# A nanobody against a RelE/ParE family toxin

Target sequence: MKVEFHPDALAEYEDAAHYYAECQPGLEVRFIAAVEHTLQQISDAPESWRILEEDVHWHLTRVFHYAALYTIEKDYVLIIAVMH

Starting nanobody sequence: QVQLQESGGGLVQAGGSLRLSCAASGSLEDVLFATWYRQAPGKQREWVATMAQFFPNIYASSVEGRFTLSRDNAKNTVYLQMNSLKPEDTAVYYCNLGSDEGEYWGQGTQVTVSS

The two are predicted to dock like this:
């Protein structure tokens, strides 16, 4: 299923990647990999993950402990937040 | 096994443009993302930009608006288009491809921007 992003989720993702790049060389790539893996799971099975309320689902990254919050639309999944 | 070759570096005047290439010689089916880093003499390696599978391309603040990532899947090649180059962009540029199994690095290509 196609994945789309709310501007706020993009900003959160970018801010986190920049933060990890400043903490230690290479951490930014590990963070990006963790988030991308979570998005792959959501893309493969959007309805399989926990509901926060009504139309909003969430799924936790395996490492770094970020939550990807999303809604299921007709043709795509909308990522509305990437938050710690 | 993936082997990487960076190319496209060189000497260019400030304000000029270059396009770097990162060509893979093996299977890219398991590659999750591609990253460019750069390193100037006496400095730590600096993150430049990352192309991921789902998120849009992301850029370091110092290059945003001037550099653009793109990909040619038929050629297994990632490109970094560098516009409006500045002397502070002078560095060796490295391509890194990431997968579940590990990372692959090229040997780097030199970019020199003269004033």
């Amino acid at each position: 299923m196609k994945v789309e992003f709310h501007p706020d989720a993009l900003a959160e993702y970018e801010d986190a990647a920049h933060y990890y790049a400043e903490c230690q060389p290479g951490l930014e790539v590990r963070f990006i990999a963790a988030v991308e893996h979570t998005l792959q799971q959501i893309s493969d099975a959007p309805e399989s993950w926990r509901i926060l309320e009504e139309d909003v689902h969430w799924h936790l990254t395996r490492v770094f402990h970020y939550a990807a919050l999303y809604t299921i639309e007709k043709d795509y999944v909308l990522i509305i937040a990437v938050m710690h | 096994q993936v082997q990487l070759q960076e190319s496209g570096g060189g000497l260019v005047q400030a304000g000029g443009s270059l396009r770097l290439s990162c060509a893979a010689s093996g299977s890219l089916e398991d590659v999750l993302f591609a990253t460019w880093y750069r390193q100037a003499p006496g400095k730590q390696r600096e993150w430049v930009a990352t192309m991921a599978q789902f998120f849009p391309n992301i850029y370091a603040s110092s290059v945003e608006g001037r550099f653009t990532l793109s990909r040619d899947n038929a050629k297994n090649t990632v490109y970094l288009q560098m516009n409006s180059l500045k002397p502070e962009d002078t560095a060796v540029y490295y391509c890194n491809l990431g997968s579940d199994e590990g990372e692959y690095w090229g040997q780097g290509t030199q970019v020199t921007v003269s004033s």

The target was a RelE/ParE family toxin from a type II toxin-antitoxin system of Pseudomonadota. Its site was mostly helical, spanning Leu10 to Ala21 and Glu28 to Ser43, with Val3 and Phe5 contributed by a strand. The nanobody approached mainly through CDR2, flanked by CDR1 and framework residues. Numbering runs sequentially along each chain and follows no antibody scheme.

All structures and effects on binding were computed, not measured. Each step applied one or more swaps to the reference, meaning the best binder up to that point.

## The CDR2 tip and its neighbours

The first step was F55D. Binder Phe55 lay among target Phe5, Leu10, Tyr13, Val35, Leu39 and Val82, with a backbone hydrogen bond to Glu36. Put simply, the swap was predicted to make the binder stick far less tightly. No reliable bound arrangement emerged, plausibly because a carboxylate is costly to bury in a greasy pocket beside a glutamate.

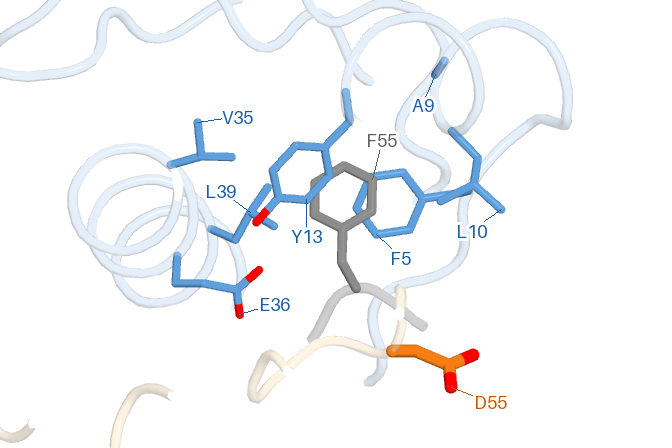
F55D, with the old side chain in gray, the new in orange, and target residues including Phe5, Tyr13 and Glu36 in blue. The close-ups each come from a single predicted structure, whose polar contacts are dashed; some don't hold up in repeat predictions, and the text doesn't count them.

F55V replaced the same ring with a small branched side chain. Carrying it, the modelled complex appeared about as stable as the reference, which was retained. Val55 touched target Tyr13, Val35 and Glu36 and kept the backbone bond, suggesting that the pocket did not require a ring.

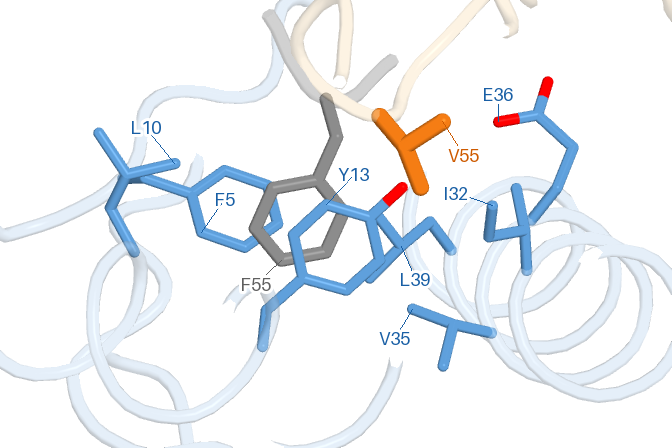
F55V beside target Tyr13, Val35 and Glu36.

Next came F33S+F54K+F55Y+E103Y. Besides the pocket residue, this changed binder Phe33, on target Val29 and Ala33; binder Phe54, against target Val3, Glu36, Leu39, Gln40 and Ser43; and binder Glu103, which grazed target Val29. The target was expected to find this a looser partner. Its placement was uncertain, and although losing rings at 33 and 54 may have cost packing, no single swap could be blamed.

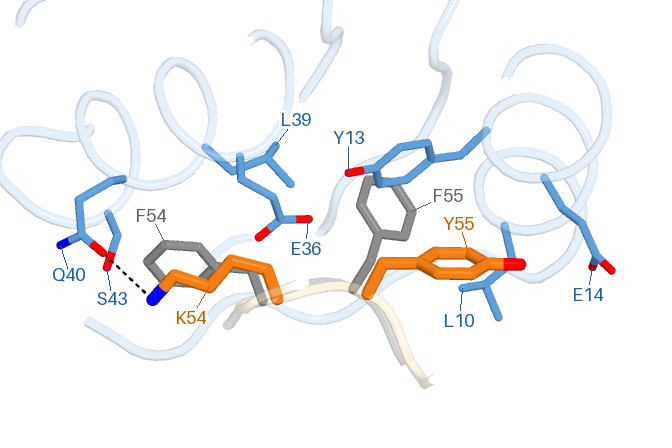
F55Y and F54K near target Tyr13, Glu36, Leu39 and Gln40.

Q53K changed a glutamine that hydrogen-bonded to target Gln40 and, through its backbone, to Glu36. The binder was predicted to stick more tightly and became the reference. Lys53 kept both bonds, while binder Leu32 and Asp100 reached target His37, and binder Phe55 traded target Val35 and Leu39 for Glu14. A positive charge probably suited the acidic neighbourhood, although no salt bridge appeared.

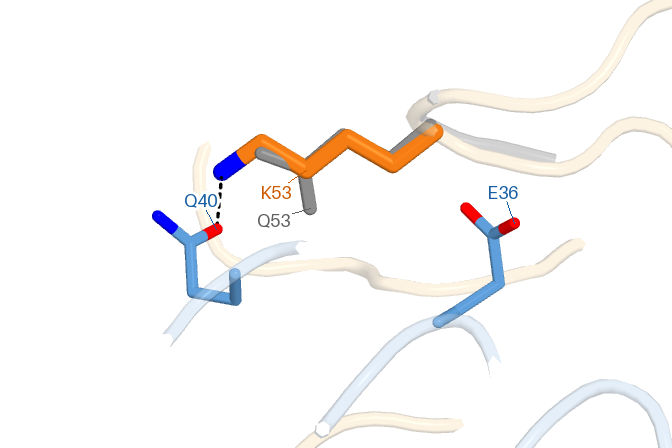
Q53K with target Glu36 and Gln40.

F54R+I58M+Y59S+N96D followed. Binder Phe54 now also touched target Phe5, Ile58 rested on target Tyr13 and Ile32, the Tyr59 backbone bonded to target His18, and Asn96 skimmed target Val29. The computed complex appeared far less stable than the reference, and no trustworthy geometry was found. Arginine may have fitted poorly beside target Val3 and Leu39, but its effect was not isolated.

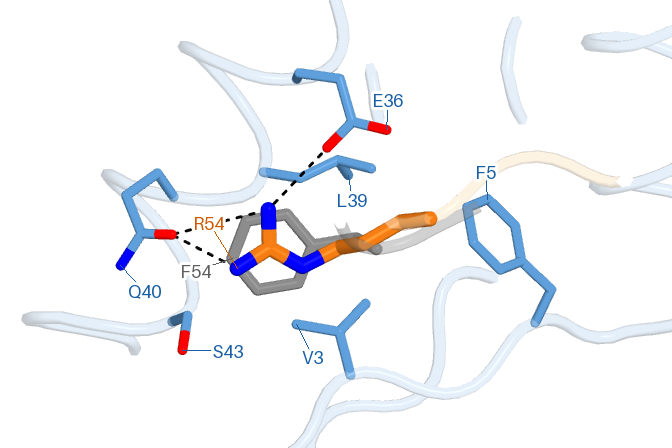
F54R among target Val3, Phe5, Leu39 and Gln40.

## The helical face from Val29 to Gln40

T35D altered a CDR1 threonine that sat against target Val29. With this swap, the target was predicted to find the binder a much looser partner. The complex could not be modelled with confidence. The likely cost was stripping water from a charged group next to a valine, which offers nothing in return.

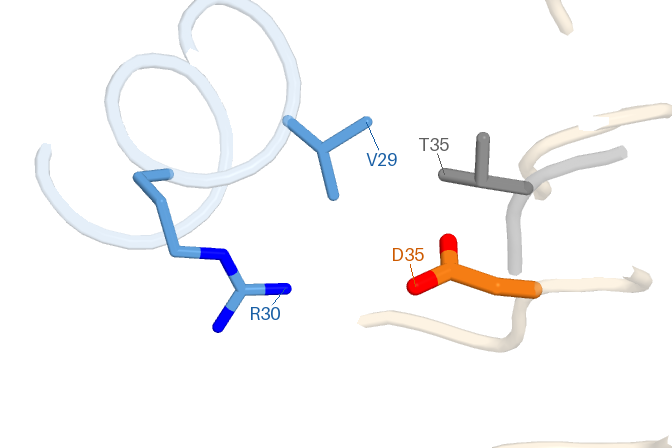
T35D beside target Val29 and Arg30.

L32F+F54V+F55M+I58L exchanged hydrophobic residues at the contact with target His37, at the two CDR2 rings, and over target Tyr13 and Ile32. Predicted binding weakened. Binder Phe32 made no lasting contact, Val54 reached only target Val3, Glu36 and Leu39, and the hydrogen bonds to target Gln40 and His37 disappeared. Binder Met55 and Leu58 stayed engaged, so shape seemed to matter as well as greasiness.

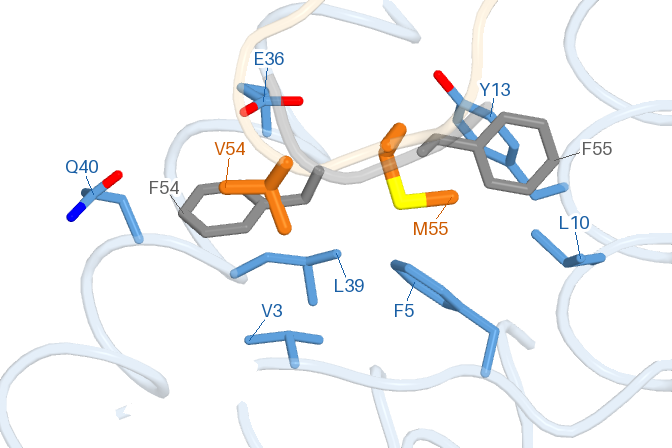
F55M and F54V near target Val3, Phe5, Tyr13 and Leu39.

In T50D+F54L+N96A+E103L, the binder gave up Thr50, which lay on target Ile32, along with the Phe54 ring and two CDR3 residues making little or no contact. The modelled complex appeared far less stable than the reference and had no dependable arrangement. Aspartate against a hydrophobic residue recalled T35D, though the accompanying swaps could also have contributed.

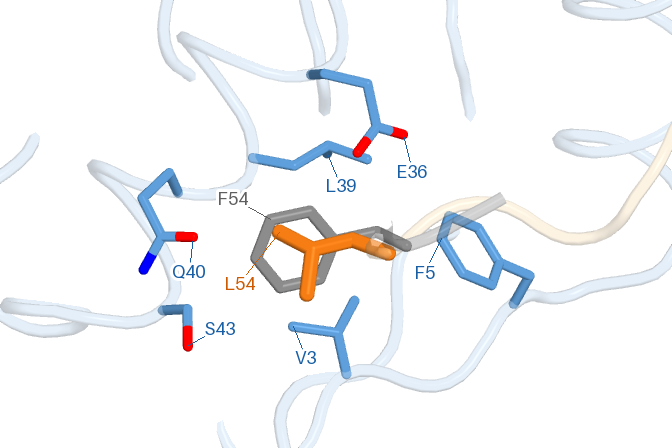
F54L among target Val3, Glu36, Leu39 and Ser43.

L32P+A52L+K53I+E103D changed binder Leu32 on target His37, Ala52 on target Glu36, the hydrogen-bonding Lys53 and the unengaged Glu103. The target was expected to hold this variant much more loosely. Without a credible bound structure, crowding at position 52, proline strain and loss of the positive charge all remained guesses.

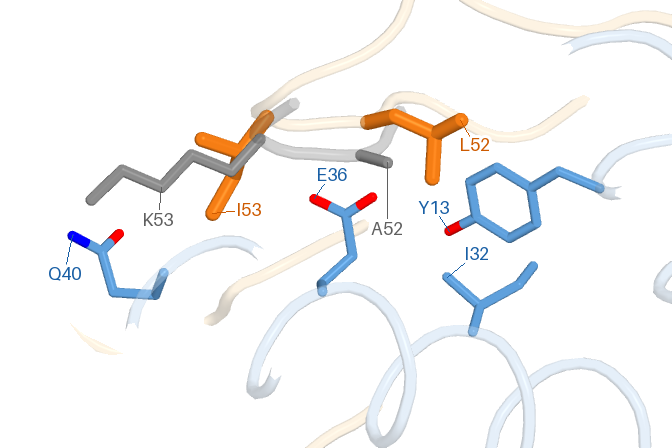
A52L and K53I with target Ile32, Glu36 and Gln40.

F33R+A52G+F54D+D100N replaced the binder rings over target Val29 and Leu39, the methyl against target Glu36, and the aspartate bonded to target His37. In the prediction, the binder stuck far less tightly. It shifted position, and although Arg33 formed a salt bridge with target Glu36, binder Gly52 and Asp54 hardly reached the surface and Asn100 lost its hold. One new ion pair apparently could not repay the lost packing and hydrogen bonds.

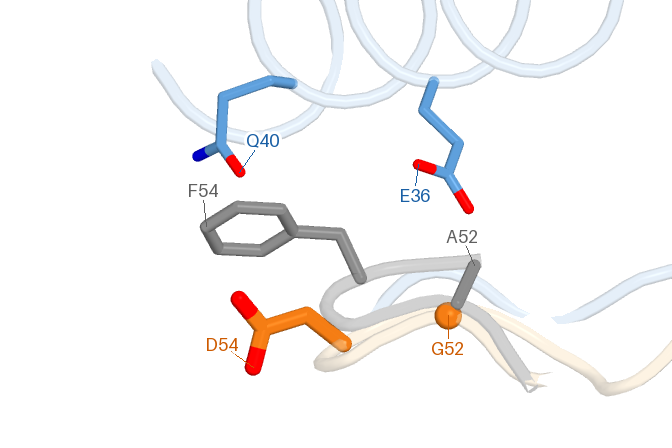
F54D and A52G near target Glu36 and Gln40, with the old binder overlaid on the new pose.

K53G+F54T+F55V+I58V shortened CDR2 side chains whose target contacts stretched from Gln40 across to Tyr13. The computed complex appeared much less stable than the reference. Binder Thr54 added a hydrogen bond to target Glu36, but Gly53 lost both of the lysine's bonds, and contacts with target His37 went too. Since F55V alone had been tolerated earlier, the other swaps or their combination were the likelier cause.

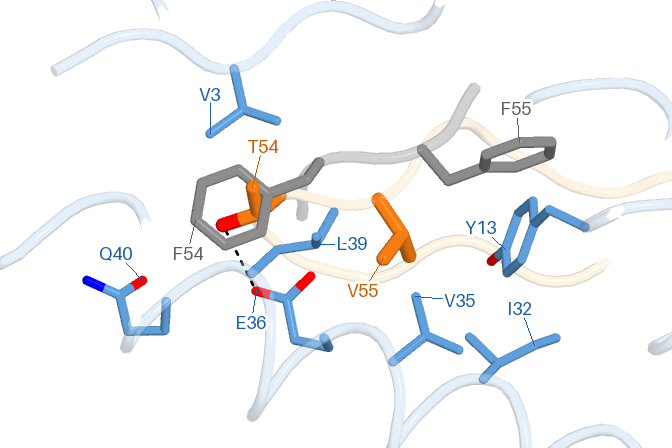
F54T and F55V among target Val3, Tyr13, Glu36 and Leu39.

## Around Tyr13 and the flanking loops

D30N+F55H+D100A+E103D changed binder Phe55, then touching target Phe5, Leu10, Tyr13 and Glu14, plus binder Asp100 at target His37 and two residues without steady contacts. The target was predicted to find this an essentially unchanged partner, and the reference stayed. His55 lay against target Leu10 and Tyr13 and bonded to the Leu10 backbone. Binder Ala100 made no bond, so that link seemed either dispensable or compensated.

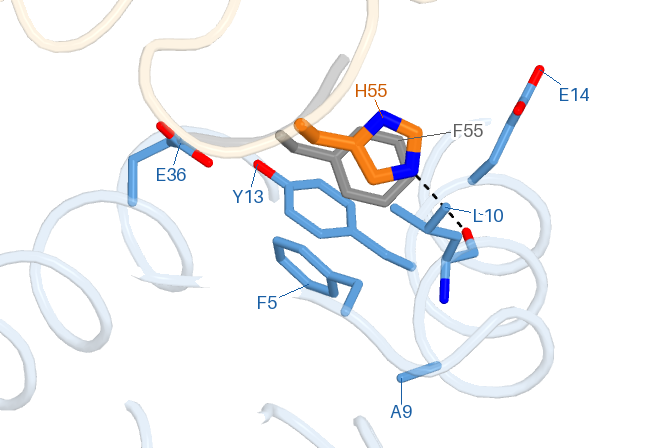
F55H beside target Leu10, Tyr13 and Glu14.

F55Q put a flexible amide in place of the same ring. The binder was predicted to stick less tightly. Gln55 kept target Phe5 and Tyr13 but lost Leu10, Glu14 and the backbone bond to Glu36. The histidine variant had lacked that bond too, and the valine variant had lacked the Leu10 contact, so neither loss alone explained the result.

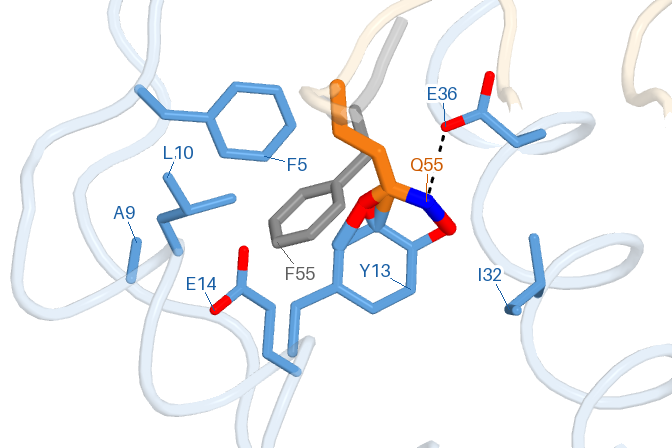
F55Q near target Phe5, Leu10, Tyr13 and Glu36.

L32F+F33Y+P56E+E103L altered the CDR1 pair on target His37, Val29 and Ala33, binder Pro56 on target Leu10, and the free binder Glu103. With these swaps, the modelled complex appeared less stable than the reference. Binder Phe32 moved to target Ala33 and Glu36, Tyr33 and Leu103 met target Val29, and Glu56 only brushed target Glu14. Trading proline's packing for an acid near another acid may have contributed.

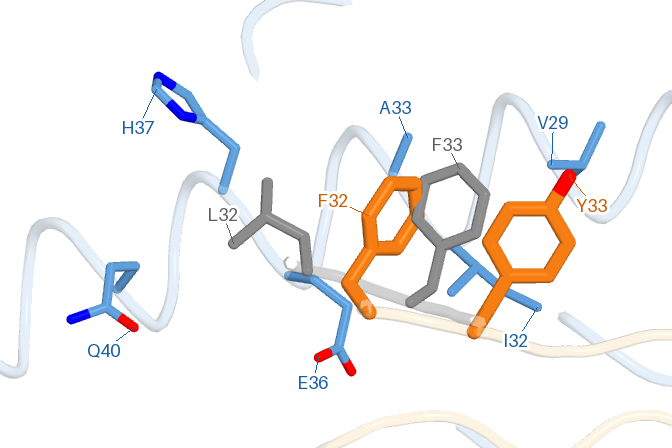
L32F and F33Y along target Val29, Ala33, Glu36 and His37.

I58R replaced the isoleucine spanning target Tyr13 and Ile32. The target was expected to hold this binder about as before, and the swap was not kept. Arg58 made only glancing contact with target Glu28 and Ile32, while binder Tyr37 lost its hydrogen bond to target Glu28. A favourable charge near acidic residues may have offset those losses.

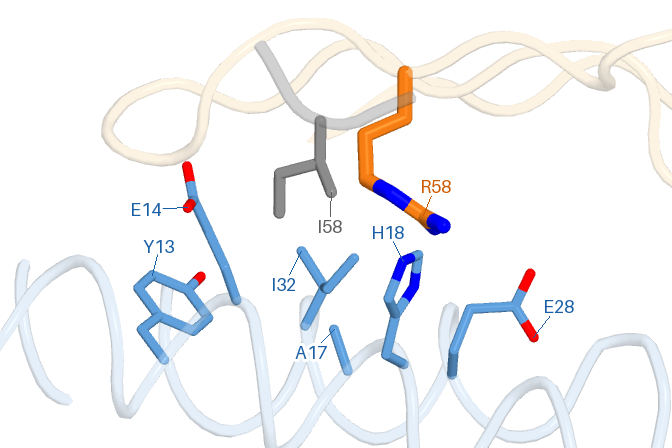
I58R among target Tyr13, Glu14, Glu28 and Ile32.

## The surfaces on either side of Glu36

F54M changed only the ring lying against target Val3, Phe5, Glu36, Leu39, Gln40 and Ser43. The predicted grip loosened. Met54 no longer reached target Phe5 or Ser43, and binder Lys53 lost its bond to target Gln40. A flexible hydrophobic chain apparently covered this patch less well than a broad, rigid ring.

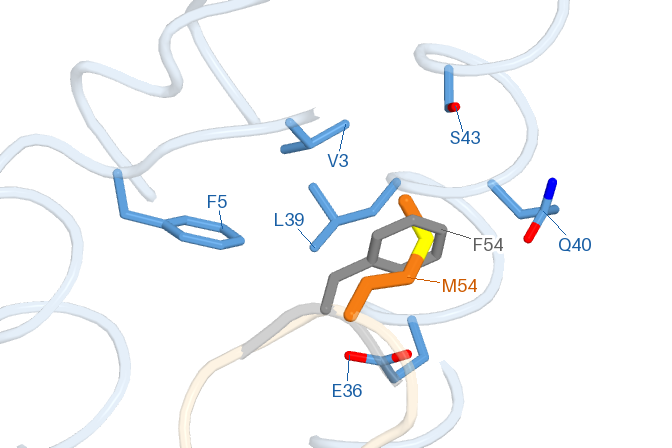
F54M with target Val3, Phe5, Leu39 and Ser43.

L32I+F33L+F54D+F55L changed the CDR1 pair over target His37, Val29 and Ala33, together with both CDR2 rings. The computed complex appeared less stable than the reference. The new aliphatic residues all found contacts, but binder Asp54 sat close to the like charge of target Glu36, and binder Lys53 lost both hydrogen bonds. Repulsion and lost ring packing were plausible causes, though neither was isolated.

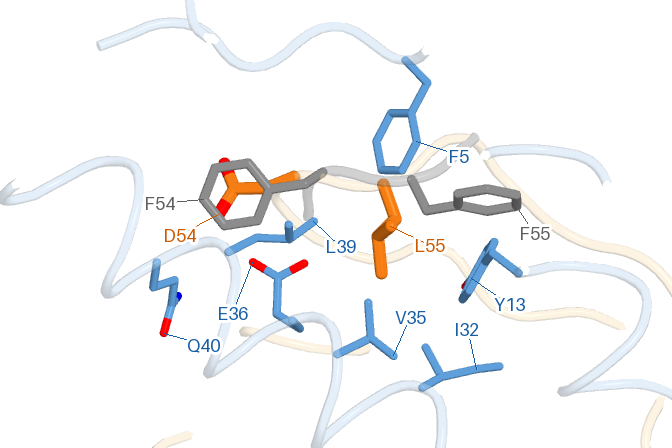
F55L and F54D near target Phe5, Tyr13, Glu36 and Leu39.

F33V+A52P+F55S+S99D changed binder Phe33 on target Val29 and Ala33, Ala52 on target Glu36, Phe55 beside target Tyr13, and Ser99, which had no regular partner. The target was predicted to find this a tighter partner, and it became the reference. Binder Val33 touched target Ile32 and Ala33, and Pro52 met target Ile32 and Glu36. Binder Ser55 hydrogen-bonded to target Glu36 while still touching Phe5 and Tyr13, and binder Asp99 stayed free. Proline may have stiffened the loop while the smaller side chains let it settle against the helix, but the gain belonged to the set.

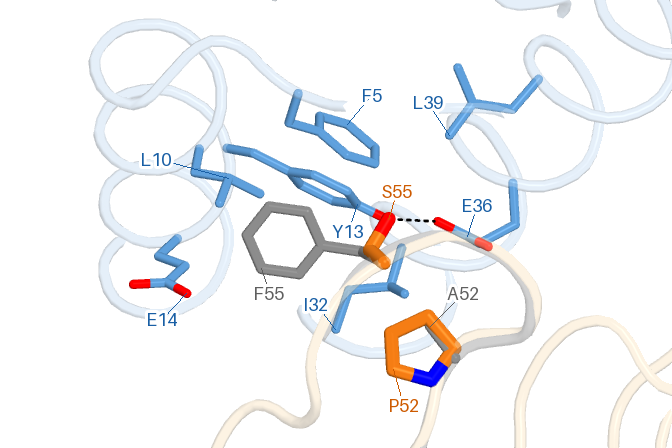
F55S and A52P among target Phe5, Tyr13, Ile32 and Glu36.

## The interface as a whole

The best design carried F33V+A52P+Q53K+F55S+S99D. It was predicted to bind far better than the starting nanobody, with moderate confidence in the modelled interface.

Final sequence: QVQLQESGGGLVQAGGSLRLSCAASGSLEDVLVATWYRQAPGKQREWVATMPKFSPNIYASSVEGRFTLSRDNAKNTVYLQMNSLKPEDTAVYYCNLGDDEGEYWGQGTQVTVSS

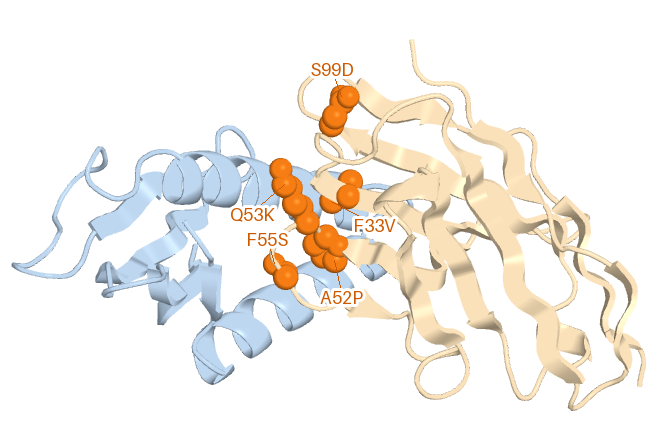
The final complex, with the target in pale blue, the binder in pale orange, and side chains differing from the start as orange spheres.

The predictions favoured a CDR2 loop fastened to target Glu36 through the backbone of binder residues 53 and 54. Lysine at 53 was the only individually demonstrated gain. Phenylalanine was preferred at 54, over target Val3 and Leu39: every design replacing it fared worse, although only methionine was tested alone. Position 55 was more permissive, accepting valine alone and histidine or serine in combination, while glutamine and especially aspartate were disfavoured.

Along target Val29, Ile32 and Ala33, the favoured binder offered compact, uncharged side chains: Val33, Thr35, Thr50 and Pro52, with the valine and proline supported only as part of a set. Around them, binder Leu32 and Asp100 met target His37, Pro56 covered target Leu10, and Trp47 and the Tyr59 backbone held target His18. Binder position 58 accepted either isoleucine or arginine.

The predictions argued most clearly against aspartate at binder positions 35 and 55, and combined swaps raised the same suspicion about acids at 50, 54 and 56. On this site, where hydrophobic patches lie between glutamates, the only added acid to be carried forward sat clear of the target.